Antibody design against protein phosphatase 1 regulatory subunit 7

This site asks a binder to satisfy two kinds of chemistry at once. Leucine, isoleucine and aromatic side chains offer surface to bury, but they lie among polar and acidic groups that need new partners once water is displaced. The target is protein phosphatase 1 regulatory subunit 7 from Digenea, possibly just one domain of it, and the binder is an antibody Fv. All structures and binding effects here are computed, not measured, and may be mistaken.

Target sequence: MGNLDNLTNLTILSIQGNRLTKIDGLTSLVNLEQLYLSENGITEIEGLETLSKLQILDLAYNFISQIQNMSNLENLEEFWCNDNKISDWEQLEKLSVLKKLRTLYMERNPIYFLSTDRTKHDSNYRRKILLALPNLQQLDANLTGVGI

Starting design: VH: DVQLQESGPSLVKPSQTLSLTCSVTGDSVSRGVWSWIRKFPGNRLEYMGYVNHIGKVFYNPSLKSRISITRDTSKNQYYLDLNSVTTEDTATYYCANLSYGYWGQGTLVTVSA VL: DIVLTQSPATLSVTPGNSVSLSCRASQSVMSILHWYQQKSHESPRLLIKAASSLMSGIPSRFSGSGSGTDFTLSINSVETEDFGMYFCQQGIITNKTFGGGTKLEIK

A model of the two together, with the target as the first chain:
Amino acid sequence: MGNLDNLTNLTILSIQGNRLTKIDGLTSLVNLEQLYLSENGITEIEGLETLSKLQILDLAYNFISQIQNMSNLENLEEFWCNDNKISDWEQLEKLSVLKKLRTLYMERNPIYFLSTDRTKHDSNYRRKILLALPNLQQLDANLTGVGI
Amino acid sequence: DVQLQESGPSLVKPSQTLSLTCSVTGDSVSRGVWSWIRKFPGNRLEYMGYVNHIGKVFYNPSLKSRISITRDTSKNQYYLDLNSVTTEDTATYYCANLSYGYWGQGTLVTVSA
Amino acid sequence: DIVLTQSPATLSVTPGNSVSLSCRASQSVMSILHWYQQKSHESPRLLIKAASSLMSGIPSRFSGSGSGTDFTLSINSVETEDFGMYFCQQGIITNKTFGGGTKLEIK
């Protein structure tokens, strides 16, 4: 029984580049504060419902097209979702339920570009995100000036 | 075809800083997790730390404030600095991307007066 | 830290025979355990990822099994090029750790 207690006490989990296609098996890890899942094959945000202490969620370099199932992440401060498949601006509004969210990485999703060939950035990308999420303090590598 | 190559001095004096460079070809250091690992005499492997795709670092607590890992995405390189070395830091140093099993060939660094 | 204990420390085998190498974790690592081979004067070579996933270019005589705390690397019909060191590595937490290794040597 000590092994289960040690696993439930984890605060940081890092499973990067492991060809995971599904987020599961995390239900008992209720003390997680940081979760790093970049460079997998994840298509859906799921399996995070018990992780209310999570402060950092890294889902960069996956195949996620919908922002969903994140409303229980009440303490989330940083969400890294760059290099995914987010093509609808409506998805960004779903993040507004996250009252502590201050840092977002969303660059190099389809919404970042004007066209599917990815040759030109949408010059309104930053403005549109900051309108949807006015309390962000950082978008990608750039500070917003909020909370200074 | 991804290749990693360590470079730097093979001999460092106690109390100095050990500085190594990892040069990467065939992939970009702006993507992925780029690590330093060392192998002591006697075949003990120690994970030293990483720099990730947004420039955040992790350092093995056993190295405390002695270690710094940085990167230069324009040169496609990342670096190890280990301060205040002693003879106990004598090891073969590897750069690696563990997600894909990419390892450099390793460089032996001897710490000796 | 998660301690990985490999056994035996040395395993002597005649080519053509099969062997199993053990790795035990001090706490559950789920299936996030990797196996490496390292021959003299070479860098580590990833054989098995996530307990059982054989890497491209690795001979099918290698296989891995286990989950939680107990893991096994199996080599069916050992060949002369298989002699060397074998390490396990947990990847479940940021502070990665390696086992102490098993030396596979000719009997």
């Amino acid at each position: 029984m000590g092994n289960l207690d040690n696993l439930t006490n984890l605060t940081i989990l890092s499973i990067q580049g492991n060809r995971l296609t599904k987020i599961d098996g995390l239900t008992s890890l209720v003390n997680l504060e940081q979760l790093y899942l970049s460079e997998n094959g994840i298509t859906e945000i799921e399996g995070l419902e018990t992780l209310s202490k999570l402060q950092i969620l890294d889902l960069a370099y996956n195949f996620i097209s919908q922002i969903q199932n994140m409303s229980n992440l009440e303490n989330l401060e940083e969400f890294w979702c760059n290099d995914n498949k987010i093509s609808d601006w409506e998805q960004l509004e779903k993040l507004s339920v996250l009252k502590k969210l201050r840092t977002l990485y969303m660059e190099r999703n389809p919404i970042y570009f004007l066209s599917t060939d990815r040759t030109k950035h949408d010059s309104n990308y930053r403005r549109k995100i900051l309108l949807a999420l006015p309390n962000l303090q950082q978008l990608d590598a750039n500070l917003t000036g909020v909370g200074i | 075809d991804v290749q990693l190559q360590e470079s730097g001095p093979s001999l460092v004096k106690p109390s100095q800083t050990l500085s190594l460079t990892c040069s990467v070809t065939g992939d970009s250091v702006s993507r992925g997790v780029w690590s330093w690992i060392r192998k002591f005499p006697g075949n003990r492997l120690e994970y030293m730390g990483y720099v990730n795709h947004i420039g955040k670092v992790f350092y093995n607590p056993s190295l405390k404030s002695r270690i710094s890992i940085t990167r230069d995405t324009s040169k496609n390189q990342y670096y190890l600095d280990l301060n205040s070395v002693t003879t106990e830091d004598t090891a073969t140093y590897y750069c690696a991307n563990l997600s894909y099993g990419y390892w450099g060939q390793g460089t032996l660094v001897t710490v000796s007066a | 830290d998660i301690v990985l204990t490999q056994s035996p420390a040395t395993l002597s085998v005649t080519p053509g025979n099969s062997v199993s190498l053990s790795c035990r974790a001090s706490q559950s690592v789920m299936s996030i355990l990797h196996w490496y081979q390292q021959k003299s004067h070479e860098s580590p070579r990833l054989l098995i990822k996530a307990a059982s996933s054989l890497m491209s270019g690795i001979p099918s005589r290698f296989s891995g099994s286990g989950s939680g705390t107990d893991f096994t690397l199996s080599i069916n019909s050992v060949e002369t090029e298989d002699f060397g060191m074998y390490f396990c590595q947990q990847g479940i937490i940021t502070n990665k750790t390696f086992g102490g290794g098993t030396k596979l040597e000719i009997k």

H: and L: mark the binder's heavy and light chains, and residues without a prefix belong to the target. Numbering is sequential along each chain. Each design is compared with the parent, the best design so far.

Is H:G32R predicted to be affinity-enhancing, affinity-reducing or affinity-neutral? Strongly affinity-reducing. In the parent, this CDR-H1 glycine hydrogen-bonds to E39 through its backbone. Arginine could in principle pair with that acid, but the design has no reliable modelled pose, so contacts cannot explain the loss.

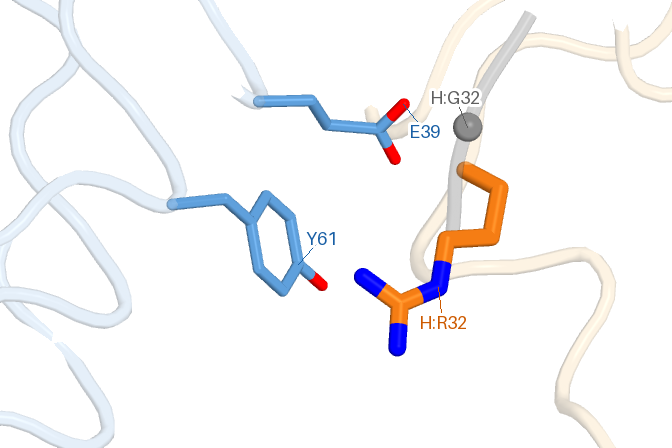
H:G32R near target E39 and Y61, with the old side chain gray, the new one orange and target residues blue. Throughout, dashed lines are the polar contacts of just the one model drawn; a bond that most other predictions lack is treated as absent in the text.

Suppose someone swaps in H:H53Y + H:S99G + L:G91S. Would that be an upgrade for predicted binding? No, a large downgrade. H:H53 in CDR-H2 rests against A60, Y61 and W80, while H:S99 in CDR-H3 grazes Q16 and G17, and L:G91 in CDR-L3 grazes S14. The new placement is uncertain, and the blame cannot be divided among the edits.

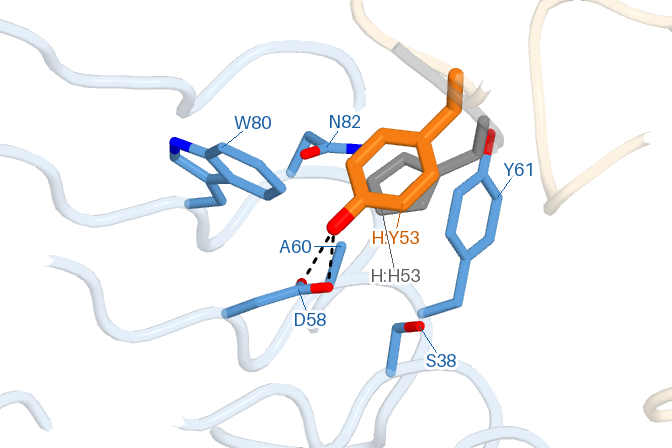
H:H53Y near target D58, A60, Y61 and W80.

Does H:N52R + H:I54F + L:I32V strengthen the predicted hold on the target? No, it gets much weaker. In the parent's CDR-H2, H:N52 only brushes W80 and H:I54 packs against W80 and Y105. L:I32 in CDR-L1 meets I15. Two side chains grow and one shrinks, but without a dependable structure none can be singled out.

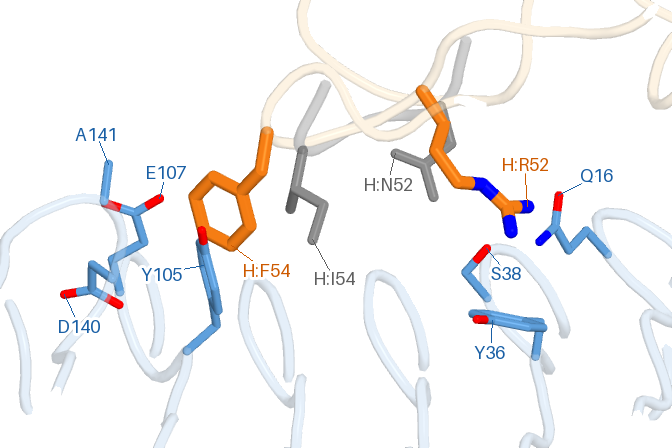
H:I54F and H:N52R, laid onto the parent's pose, near target Q16, Y36 and Y105.

How would you categorise the predicted effect of L:I93M? Affinity-neutral, so the parent stays. Isoleucine and methionine both reach L10 from CDR-L3, which suggests that a branched and a flexible hydrophobic chain cover this leucine about equally well.

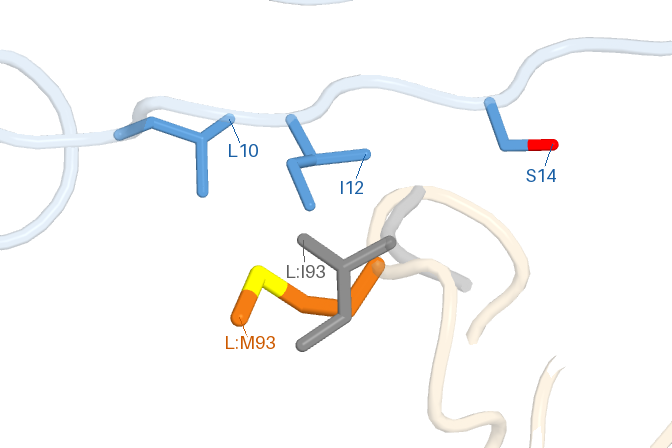
L:I93M near target L10, I12 and S14.

Would swapping in H:N52W be a predicted upgrade? No, a steep downgrade. The asparagine makes only glancing contact with W80, and the tryptophan version does not settle convincingly on the target. Together with the arginine-containing design, this hints that there is little room for bulk here.

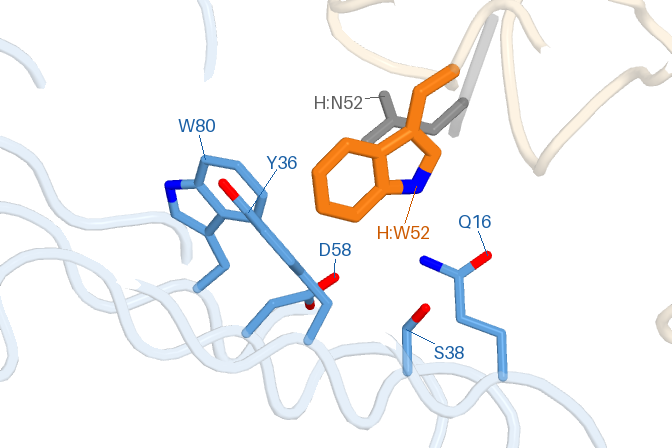
H:N52W near target Y36, D58 and W80.

Does H:H53M tighten modelled binding? No, binding gets far weaker, and the pose becomes unreliable. Methionine is hydrophobic but lacks the flat, polar ring that histidine sets against A60, Y61 and W80. Since the tyrosine-containing design also loses, the ring's compact size may matter too.

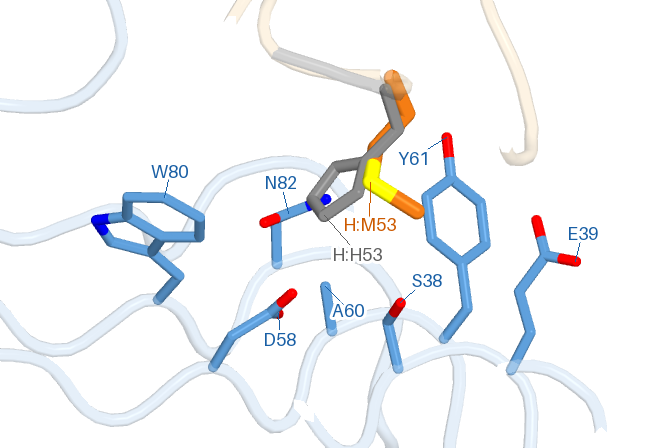
H:H53M, laid onto the parent's pose, near target D58, A60, Y61 and W80.

Which category does the prediction give L:K49R? Affinity-reducing. This framework lysine lies against N18. Arginine keeps the charge but ends in a broader group that may fit less well, though the modelled complex is too uncertain to show it.

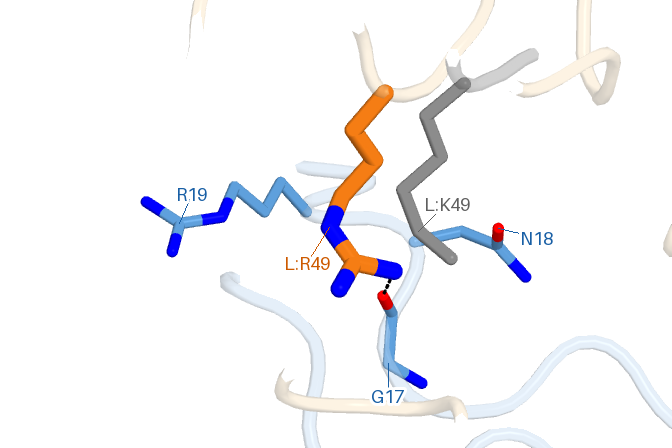
L:K49R near target G17, N18 and R19.

Suppose H:R31Y goes in. Is that an upgrade in the prediction? No, a downgrade. The CDR-H1 arginine forms a salt bridge with E39 and packs against Y61, and tyrosine keeps only the packing. CDR-H2 contacts also shift: H:Y50 gains S14 and H:I54 trades Y105 for Y36 and D58, while H:H53 leaves Y61 and H:K56 leaves W80. Depriving E39 of its positive partner is a plausible cost.

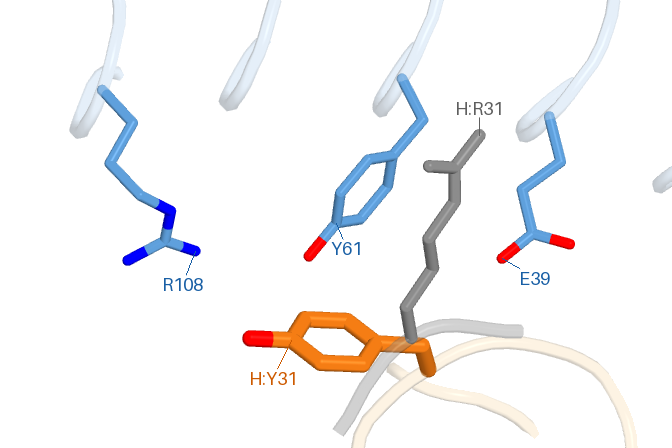
H:R31Y near target E39, Y61 and R108.

Is H:I54Y expected to strengthen binding? No, it weakens it greatly. Isoleucine sits against the rings of W80 and Y105, whereas tyrosine yields no trustworthy pose. Phenylalanine here was also part of a losing design, so the spot may suit a compact aliphatic group better than another ring.

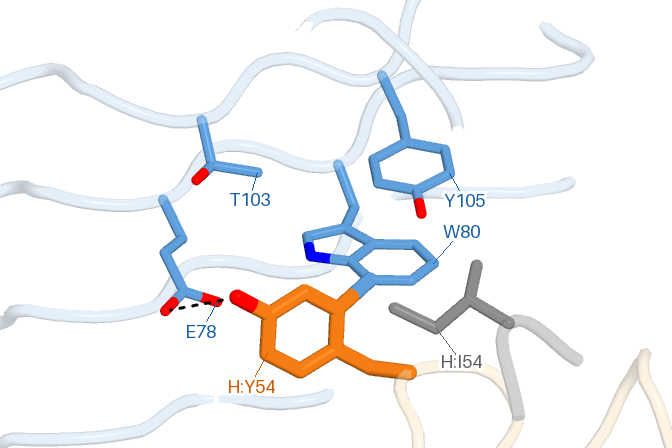
H:I54Y near target W80 and Y105.

Is L:T94Y computed to enhance affinity, reduce it or leave it alone? It is affinity-enhancing, and this design becomes the parent. The CDR-L3 threonine touches S14, while tyrosine lies against hydrophobic I12. Elsewhere, H:Y50 gains hydrogen bonds to S14 and Q16, H:F58 meets Y36, and the backbone bond from H:G32 to E39 is lost. The benefit may come from this wider reseating as much as from the ring itself.

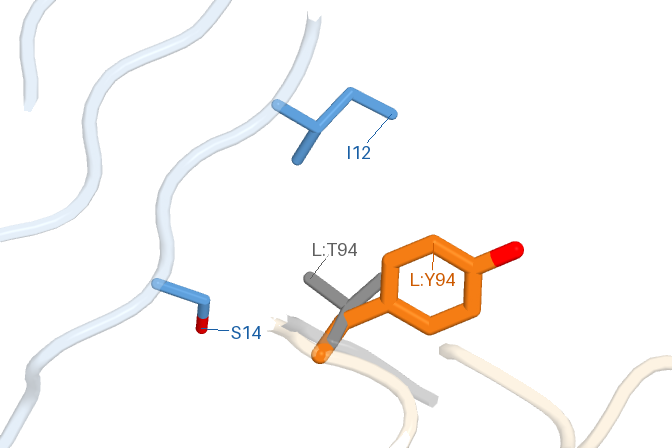
L:T94Y near target I12 and S14.

Would L:I93F be an upgrade for predicted binding? Yes, an upgrade, and it is carried forward. Phenylalanine packs against L10 as isoleucine does, while in CDR-L1, L:M30 picks up L4 and L:Q27 lets go of N6. Methionine at L:93 made little difference, so a broad, rigid ring may be what suits this leucine-rich patch.

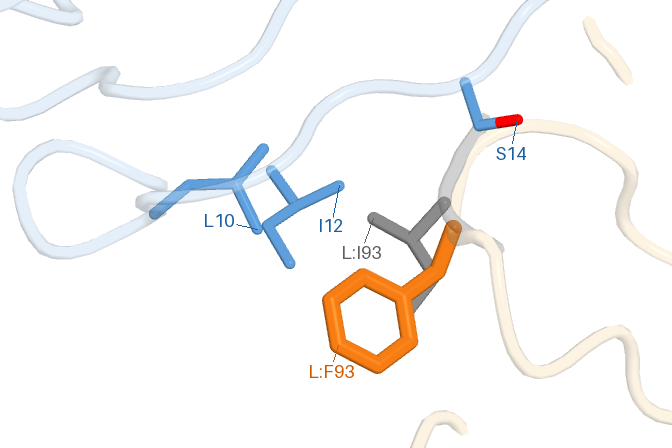
L:I93F near target L10, I12 and S14.

Does H:G32R + H:Y100R + L:Y94T strengthen the modelled hold? No, it gets much weaker. H:R32 forms a salt bridge with E39, which the glycine only skimmed, but H:R31 loses its own bridge and sits near the like-charged R108, with a backbone bond to Y61. In CDR-H3, H:R100 hardly reaches E39, to which tyrosine was hydrogen-bonded. L:94 returns from I12 to S14, and the H:Y50 bond to S14 and H:F58 contact with Y36 disappear. Crowding arginines around one glutamate may be part of the trouble.

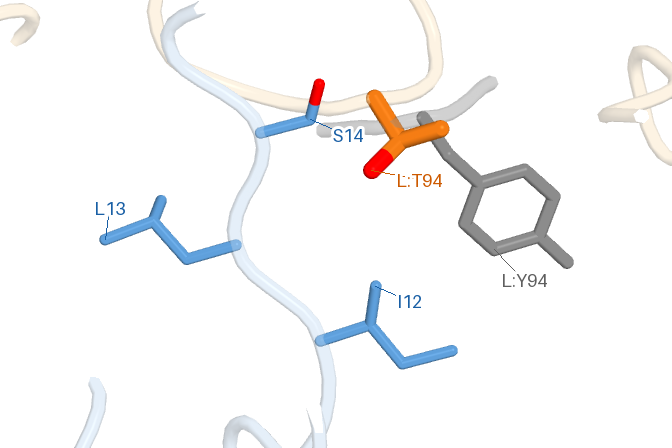
L:Y94T near target I12, L13 and S14.

How would you classify the predicted effect of H:Y100R alone? Affinity-reducing. A salt bridge to E39 replaces the tyrosine's hydrogen bond, and H:K56 gains contact with Y36, so the contacts do not readily explain the loss. With H:R31 already paired to E39, another buried charge may not repay the cost of shedding its water.

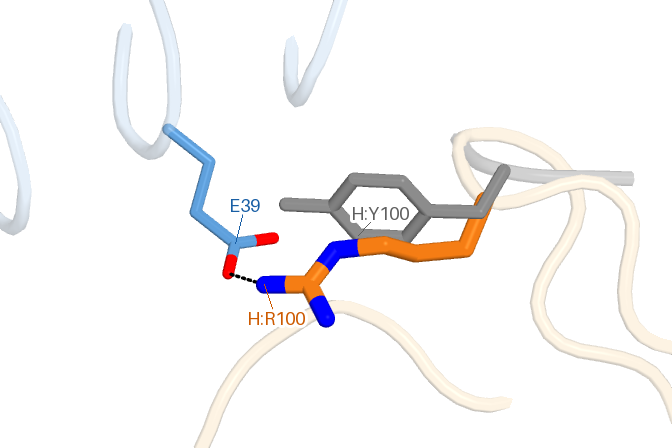
H:Y100R near target E39.

Suppose someone introduces H:G32R + H:V57A + L:Y94T. Is that a predicted upgrade? Yes, and all three edits pass into the new parent. H:R32 takes over the E39 salt bridge from H:R31, this time with H:Y100 in place. H:57 in CDR-H2 has no lasting target contact as either valine or alanine. L:T94 only brushes I12 and S14, giving up the tyrosine's packing, while L:M30 gains I15. No single edit can take the credit, and the earlier losses with H:G32R suggest that its value depends on the surrounding sequence.

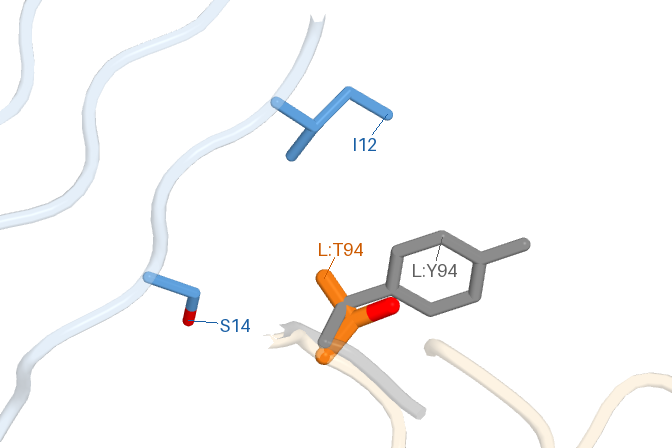
L:Y94T near target I12 and S14.

Does L:S53N strengthen predicted binding? No, binding stays roughly where it was, and the parent is kept. Neither serine nor asparagine at this CDR-L2 position engages the target consistently. L:M30 loses its contact with I15, apparently at little cost.

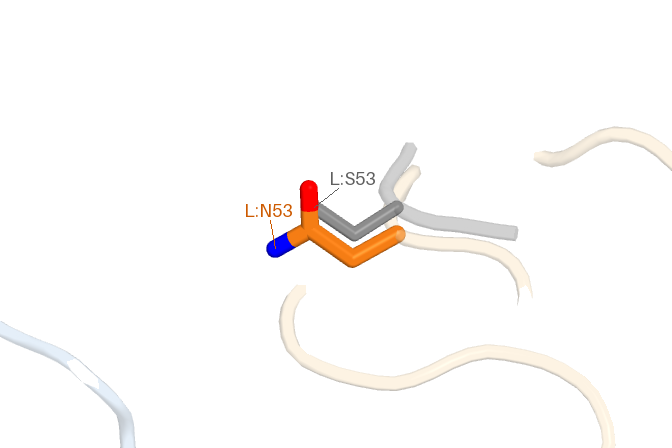
L:S53N, with no target residue close enough to be drawn.

The best design overall carries H:G32R + H:V57A + L:I93F, with L:94 back at its original threonine. It is predicted to bind far better than the start, and its modelled interface is well defined.

Final design: VH: DVQLQESGPSLVKPSQTLSLTCSVTGDSVSRRVWSWIRKFPGNRLEYMGYVNHIGKAFYNPSLKSRISITRDTSKNQYYLDLNSVTTEDTATYYCANLSYGYWGQGTLVTVSA VL: DIVLTQSPATLSVTPGNSVSLSCRASQSVMSILHWYQQKSHESPRLLIKAASSLMSGIPSRFSGSGSGTDFTLSINSVETEDFGMYFCQQGIFTNKTFGGGTKLEIK

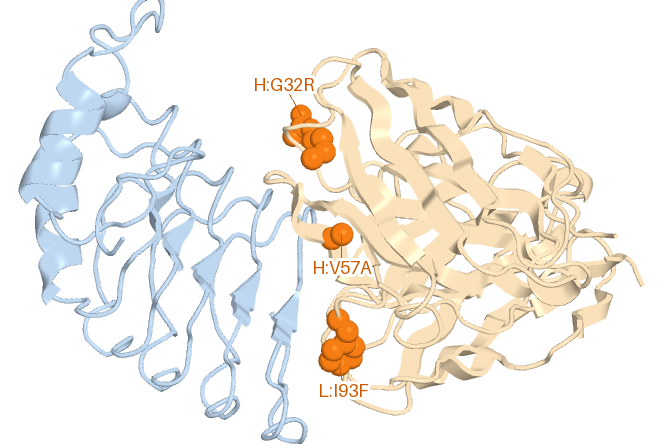
The final complex, with the target pale blue, the binder pale orange and side chains that differ from the start as orange spheres.

The predictions favor hydrophobic cover for the target's N-terminal region: an aromatic ring at L:93 against L7 and L10, methionine at L:30 against M1, L4 and I15, and isoleucines at L:32 and L:92 against I15. The neighboring polar stretch takes hydrogen bonds, with S14 held by L:K96, H:Y50 and the L:I92 backbone, Q16 by H:Y50, the G17 backbone by L:K49, and N18 by L:H34.

At E39, the predictions favor a single arginine partner, from H:31 or, in a suitable setting, H:32, with tyrosine kept at H:100. The aromatic face appears to suit a compact CDR-H2: histidine at H:53, bonded to D58 and resting on A60 and Y61, and isoleucine at H:54 against W80 and Y105, with H:K56 and H:F58 engaging Y36. The changes to avoid, by these predictions, are bulk at H:52 or H:54, replacing H:H53, arginine at L:49 or H:100, and leaving E39 without a positive partner.